The target is cytochrome c from a Pseudomonadota bacterium.

Target sequence: MRAASILFALGFGLAAADATAAAPPQFNYILHCQGCHLADGQATPGKIPPLVGAGRFLSVEGGRQFLVRVPGVSLSIIPDDELAELMNWMLYRFSAEDMPADFEPYTAEEVGRYRQDPLVEVETVRAGMLGEYEEL

Starting nanobody, numbered sequentially along its chain: QVQLQESGGGLVQAGGSLRLSCAASGITVVNSIFAWYRQTPGKQRERIAIIAPGGNIDYVDSVKGRFTISRDDAKNTMYLQMNSLIPEDTAVYYCNLFYMSVTSHELFWGRGTQVTVSS

Backbone model:
Amino acid sequence: MRAASILFALGFGLAAADATAAAPPQFNYILHCQGCHLADGQATPGKIPPLVGAGRFLSVEGGRQFLVRVPGVSLSIIPDDELAELMNWMLYRFSAEDMPADFEPYTAEEVGRYRQDPLVEVETVRAGMLGEYEEL
Amino acid sequence: QVQLQESGGGLVQAGGSLRLSCAASGITVVNSIFAWYRQTPGKQRERIAIIAPGGNIDYVDSVKGRFTISRDDAKNTMYLQMNSLIPEDTAVYYCNLFYMSVTSHELFWGRGTQVTVSS
């Protein structure tokens, strides 16, 4: 009878600790991105550019910064470490064929720097970078 | 012609308070994200507070518990209440507005307002 009381007390000591885990990239995509880009990374042509093919920007000068400086990314309410993991996840999820062989994953420090400078002229810069990509 | 006008900056003693305002004109702000940034000379501009449509809010750690962002969409205005000010809070403070619709995304900056905290 008293052995069960000891096991009960030990069981209470460990039951309450799980509130600090970083959110997985797919959860953050659903919460912050999917409303405009859908589950498949598409969007409305001429209105919202797709995530499909976003890896192409990694092959042009300034493209690594550009992907984070887009206001939908830079102004998201996502912590820097989770945002870095989300960027890496989205690129391989929606643009694996376009990824450069020497791609180094985004880091929290890096995205935290780039996101401080959200880009005003997104459509013009995007078109210029895609033009540079086509010349490669 | 969208314009953002910051006001409420100035000189204040350490431990004091200021309230910044950002009034938007030429746009309806209800579907927009508002943010406050600050910049000290020689350093990168830093986002310190952000408020989304529907009221989701985030702060950088250095201002949590001291600064409060709020919005009044009927007045097209965002606010930053700054309490318990310290000399490290001295900076130019910028209002930022990101307008989102199904047809356009546009980012706007104010011209900035100086906050100086003296010891």

All structures and outcomes here are computed predictions, and none comes from an experiment.

How would you characterise the impact of P53F, in the binder's CDR2, on the bound state?

Result: The bound state is predicted to be stabilised. Neither proline nor phenylalanine holds a steady contact with the target, so any benefit is probably indirect, perhaps through the shape of the loop. Elsewhere, binder R47 gains a hydrogen bond to the backbone of target S76, and binder N56 settles against target I77. This variant becomes the reference, the design that new mutations are added to and compared with.

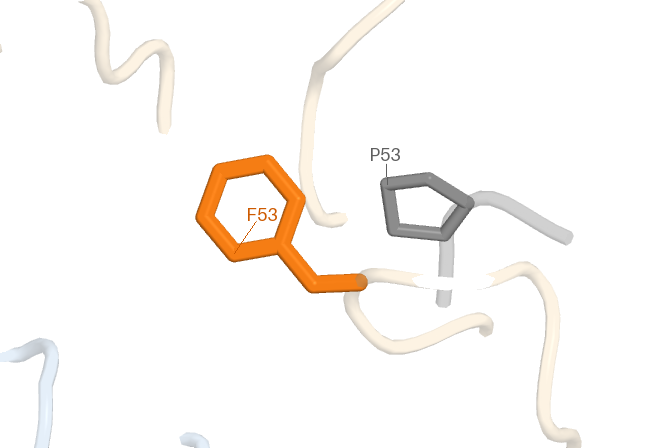
P53F, with the old side chain gray and the new one orange; target residues, blue in these close-ups, are too distant to appear. In every panel, a dashed line is a polar contact in that particular model; a bond that most other predictions lack is treated as absent in the text.

Is the effect of N56K+F98S+L107R on affinity positive, negative, or null?

Result: Strongly negative in the prediction, with no reliable bound arrangement. In the reference, binder N56 rests on target I77, while the CDR3 residues F98 and L107 cover target P71, L75, P118 and V120. Putting polar and charged side chains on this nonpolar surface is a likely cost, though the three mutations cannot be separated.

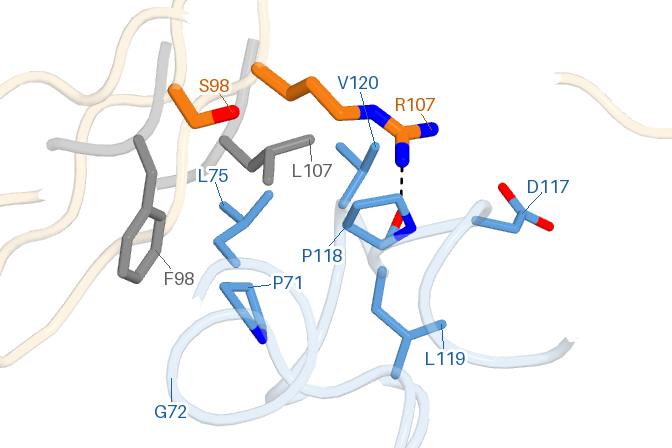
L107R and F98S near target P71, L75, P118 and V120.

Does F98Y weaken the interaction between the binder and the target?

Result: Yes, the modelled interaction weakens. Tyrosine lies against target P71 and L75 as phenylalanine does, but binder N56 loses touch with target I77. The added hydroxyl may be poorly accommodated on this nonpolar helical patch.

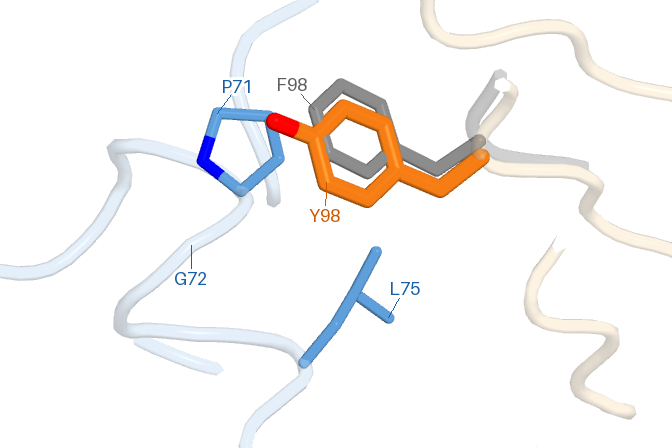
F98Y beside target P71, G72 and L75.

Good or bad for binding: V102T+T103V+L107F, all in CDR3?

Result: Very bad, by prediction, and the binder cannot be placed with confidence. Binder V102 and T103 only graze target K47, whereas L107 fits against target P71, P118 and V120. That makes the bulkier ring at 107 the main suspect, although it is not tested alone.

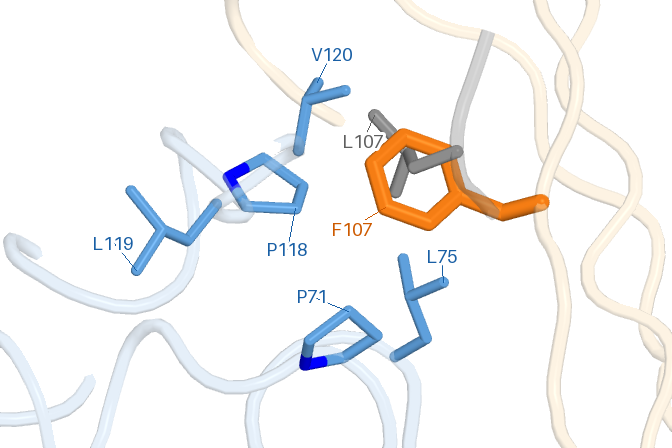
L107F near target P71, P118 and V120.

How does I50M+A52F+T103Y look for binding?

Result: Very poor; no dependable complex is predicted. In the reference's CDR2, I50 leans on target L75 and A52 skims target I77, while binder T103 just reaches target K47. Two new rings and a flexible methionine may crowd these sites, but no one mutation can be blamed.

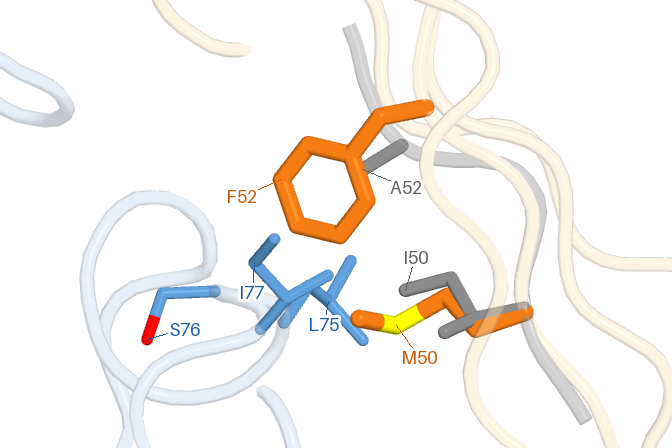
I50M and A52F beside target L75, S76 and I77.

What does L107T do to the bound state?

Result: It is predicted to destabilise it severely, leaving no well-defined complex. Here one mutation is enough. Binder L107 bridges helical P71 and loop residues P118 and V120 on the target, and the shorter, more polar threonine probably cannot fill that space.

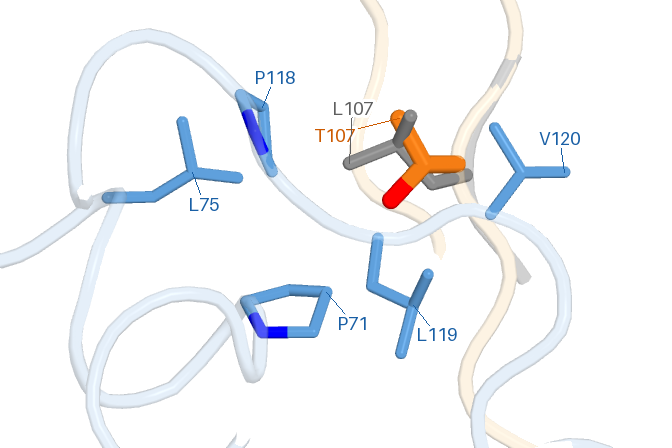
L107T laid onto the reference pose, near target P71, P118 and V120.

Is the effect of T103L on affinity positive, negative, or null?

Result: Negative, as computed. Leucine, like threonine, only brushes target K47, and the binder's framework R45 gains a salt bridge to target D117. These contacts do not explain the decline.

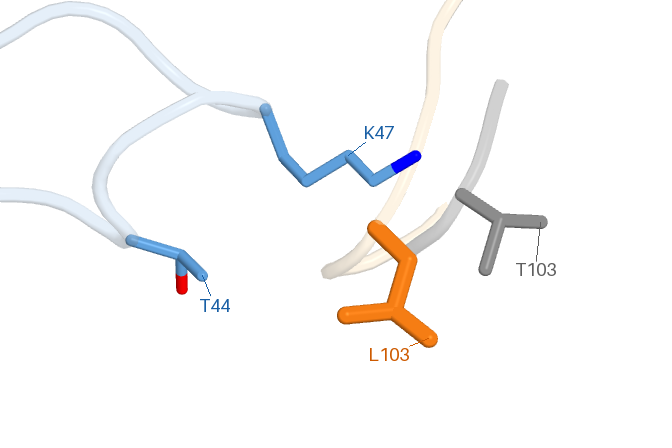
T103L near target T44 and K47.

Does T103W weaken the interaction?

Result: Yes, it is expected to. Tryptophan does lie against target K47, and the salt bridge from binder R45 to target D117 appears again, but binder N56 comes away from target I77. With both larger residues faring worse, extra nonpolar bulk at 103 seems unhelpful even when it adds contact.

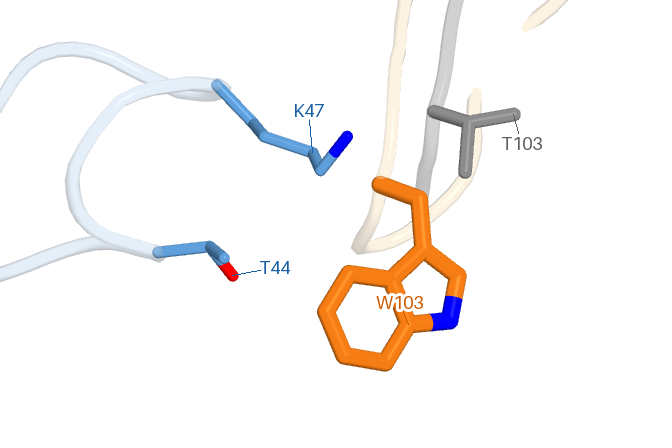
T103W near target T44 and K47.

Good or bad for binding: L107M?

Result: Very bad in the model, which finds no convincing way to dock the variant. Methionine is nonpolar and close to leucine in size, but it is unbranched and more flexible. Together with L107T, this suggests that target P71, P118 and V120 select for leucine's shape as well as its hydrophobicity.

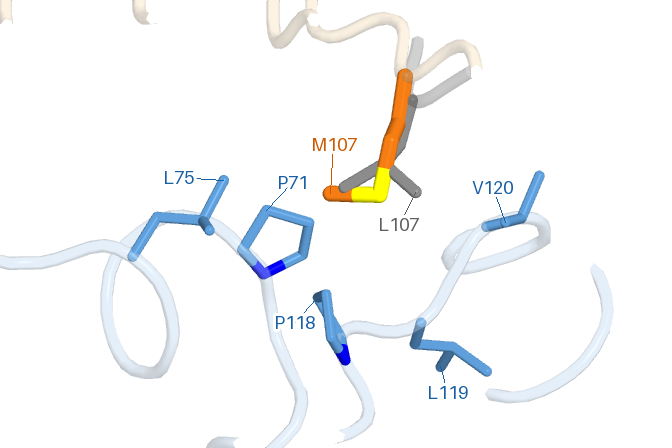
L107M near target P71, P118 and V120.

How does F98L+H105Y+L107F look for binding?

Result: Very poor; predicted binding deteriorates until the binder's position is uncertain. The variant removes the binder's ring from target P71 and L75, enlarges a residue that only grazes target K47, and again replaces L107. The last change could suffice, given the single mutations at that position, but the others may contribute.

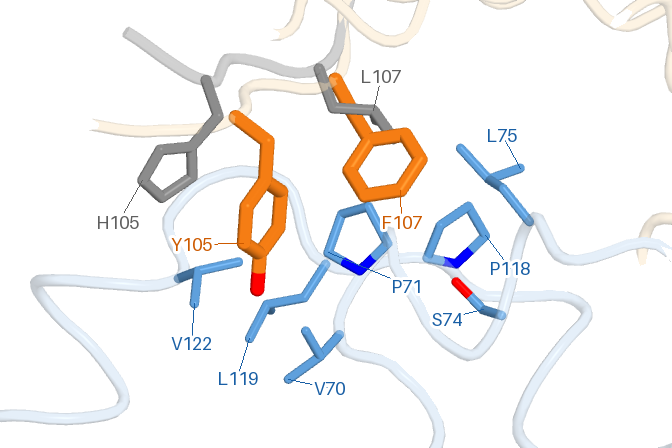
H105Y and L107F laid onto the reference pose, near target P71, S74, L75 and P118.

How would you characterise the impact of I50R+F98Y+V102L on the bound state?

Result: The computed bound state is greatly destabilised, with no trustworthy geometry. F98Y is already unfavourable alone. I50R also puts a charge where the binder meets nonpolar target L75, which plausibly adds to the loss, while V102L alters only a glancing contact with target K47.

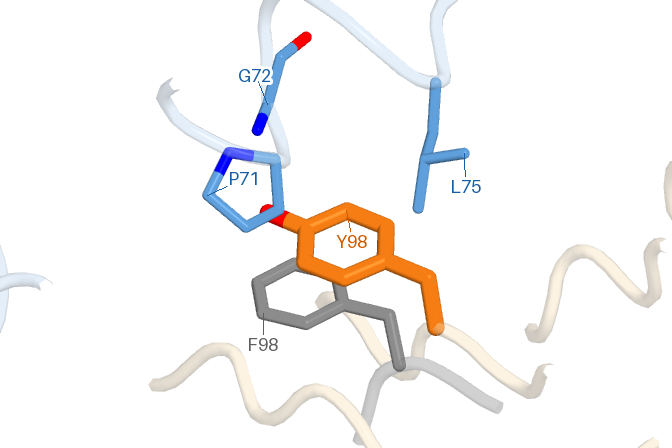
F98Y beside target P71, G72 and L75.

Is the effect of I33V+D58N+F98H on affinity positive, negative, or null?

Result: Strongly negative; the prediction settles on no clear complex. In the reference, binder I33 in CDR1 and F98 both touch target L75, and binder D58 in CDR2 lies against target I77. A shorter side chain and a more polar ring may leave L75 poorly covered, but losing the charge at 58 could matter too.

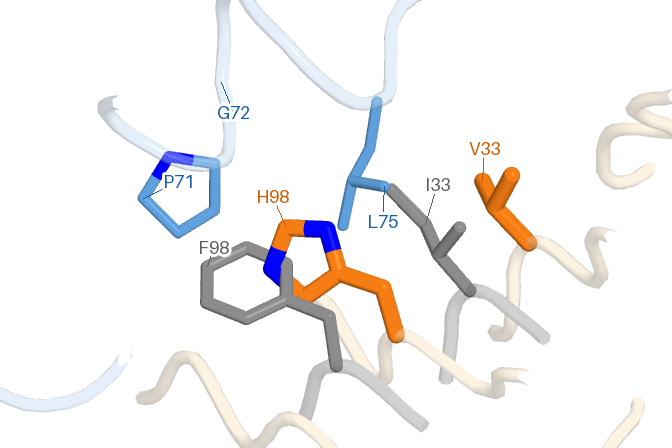
F98H and I33V near target P71, G72 and L75.

Does F98W weaken the interaction?

Result: No, the interaction is predicted to tighten. Binder W98 keeps the contacts with target P71 and L75 and extends to G72. Glycine has no side chain, so it leaves room for a broad ring to lie close to the helix. Tryptophan seems to use that room in a way tyrosine's hydroxyl does not. F98W joins P53F in the reference.

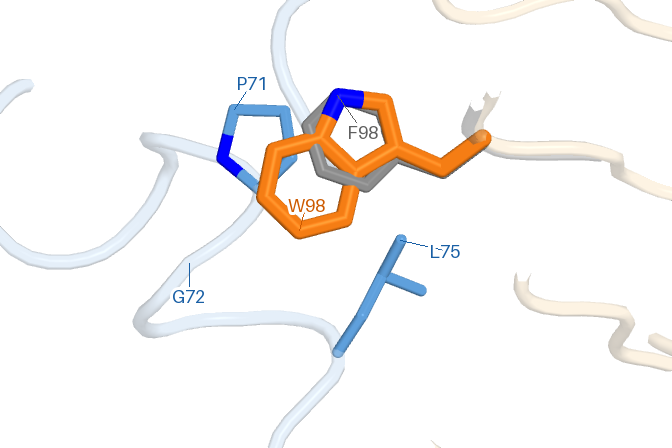
F98W beside target P71, G72 and L75.

Good or bad for binding: E106R?

Result: Bad, according to the prediction. This CDR3 position of the binder has no lasting target contact with either charge, so the contacts offer no explanation.

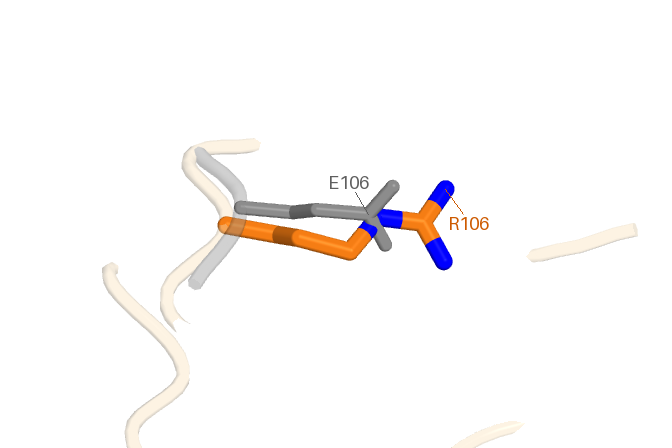
E106R, with no target residue close enough to be drawn.

How does D58I look for binding?

Result: Very poor, with no credible complex predicted. Binder D58 lies against target I77, so isoleucine might seem a natural partner. The loss suggests that aspartate supplies something else, perhaps its small size or polar support for the surrounding binder structure.

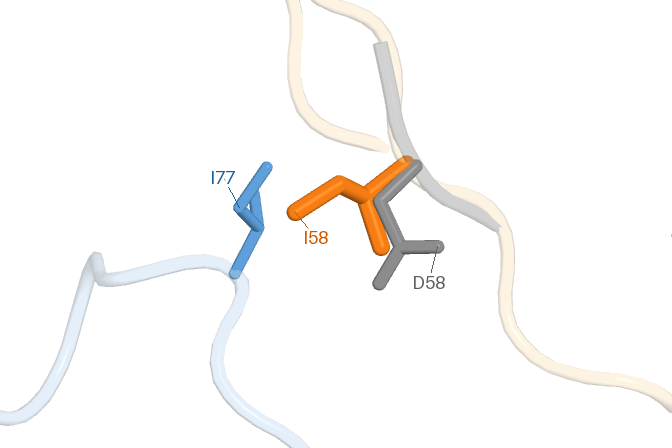
D58I laid onto the reference pose, beside target I77.

What does N56R+H105S+E106R do to the bound state?

Result: The modelled bound state is stabilised. Binder N56 only skims target I77 in the current reference, whereas R56 rests against it, plausibly through the long nonpolar stem of arginine. Binder H105 lies against target K47 and hydrogen-bonds to its backbone, while S105 keeps only a faint contact. R106 has no steady partner on the target. Since E106R alone is unfavourable, the gain presumably comes from the other mutations or from the combination. All three enter the reference.

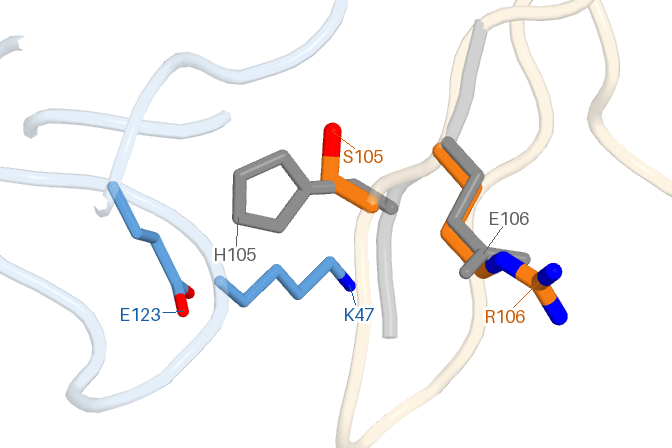
H105S and E106R near target K47 and E123.

Is the effect of I33T on affinity positive, negative, or null?

Result: Essentially null in the prediction. Binder residue 33 now only grazes target L75, whether it is isoleucine or threonine. Binder I50 gains contact with target I77, while binder S101 loses its backbone hydrogen bond to target K47, and these shifts may offset each other. The reference keeps I33.

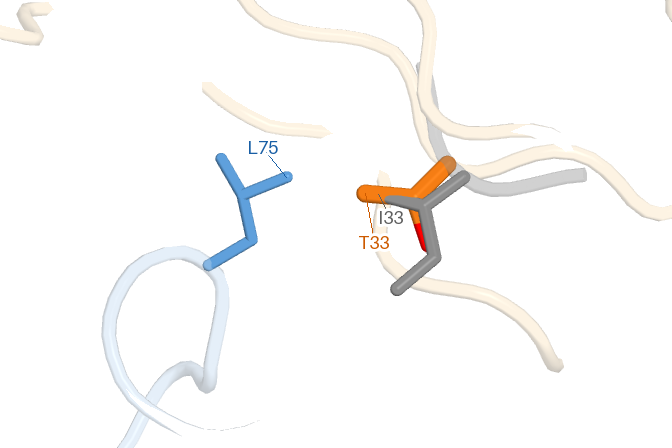
I33T beside target L75.

Does D58W weaken the interaction?

Result: Yes, the predicted interaction weakens greatly. Tryptophan still lies against target I77, and binder R47 now presses against target R115, which carries the same charge. That closeness may be costly. As with D58I, a larger nonpolar residue appears to be a poor substitute for aspartate.

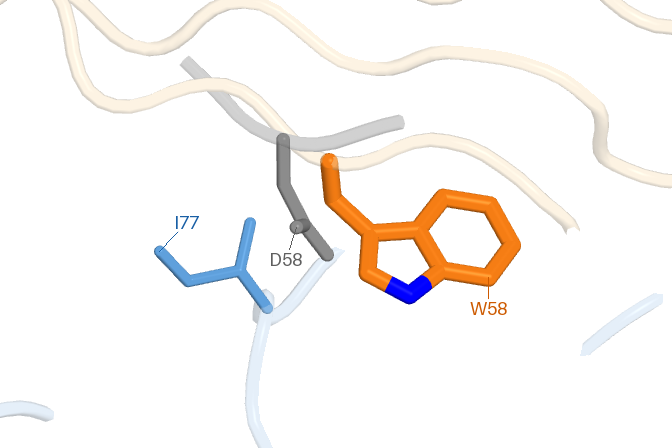
D58W beside target I77.

The best design overall carries P53F+N56R+F98W+H105S+E106R. It is predicted to bind far better than the starting nanobody, although confidence in its modelled interface is only moderate.

Final sequence: QVQLQESGGGLVQAGGSLRLSCAASGITVVNSIFAWYRQTPGKQRERIAIIAFGGRIDYVDSVKGRFTISRDDAKNTMYLQMNSLIPEDTAVYYCNLWYMSVTSSRLFWGRGTQVTVSS

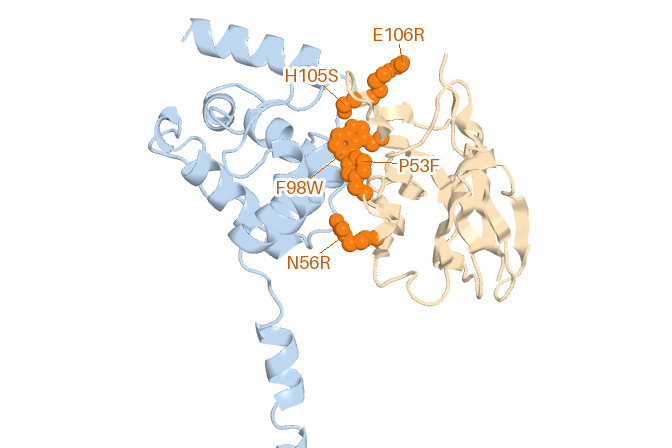
The final complex, with the target pale blue, the binder pale orange and the side chains that differ from the start as orange spheres.

What, then, does this target want from a binder? The predictions favour close, shape-matched cover of its nonpolar surface. That means tryptophan at binder 98, over target P71, G72 and L75, and leucine at 107, against target P71, P118 and V120. Binder I50 and the framework residues Y37 and W109 extend the cover over target L75 and P118.

Around that core, the favoured design hydrogen-bonds to the target's backbone: binder R47 to target S74 through S76, binder Q44 to target R113, and binder S101 to target K47. Beside target I77, the predictions favour keeping aspartate at binder 58 and accept arginine at 56, the latter as part of a joint change. Phenylalanine at 53 appears to help without any steady contact.

They disfavour replacing L107, even with methionine, and also tyrosine at 98, nonpolar bulk at 58 or 103, and E106R on its own. An added contact or a more hydrophobic side chain is not enough by itself to improve predicted binding.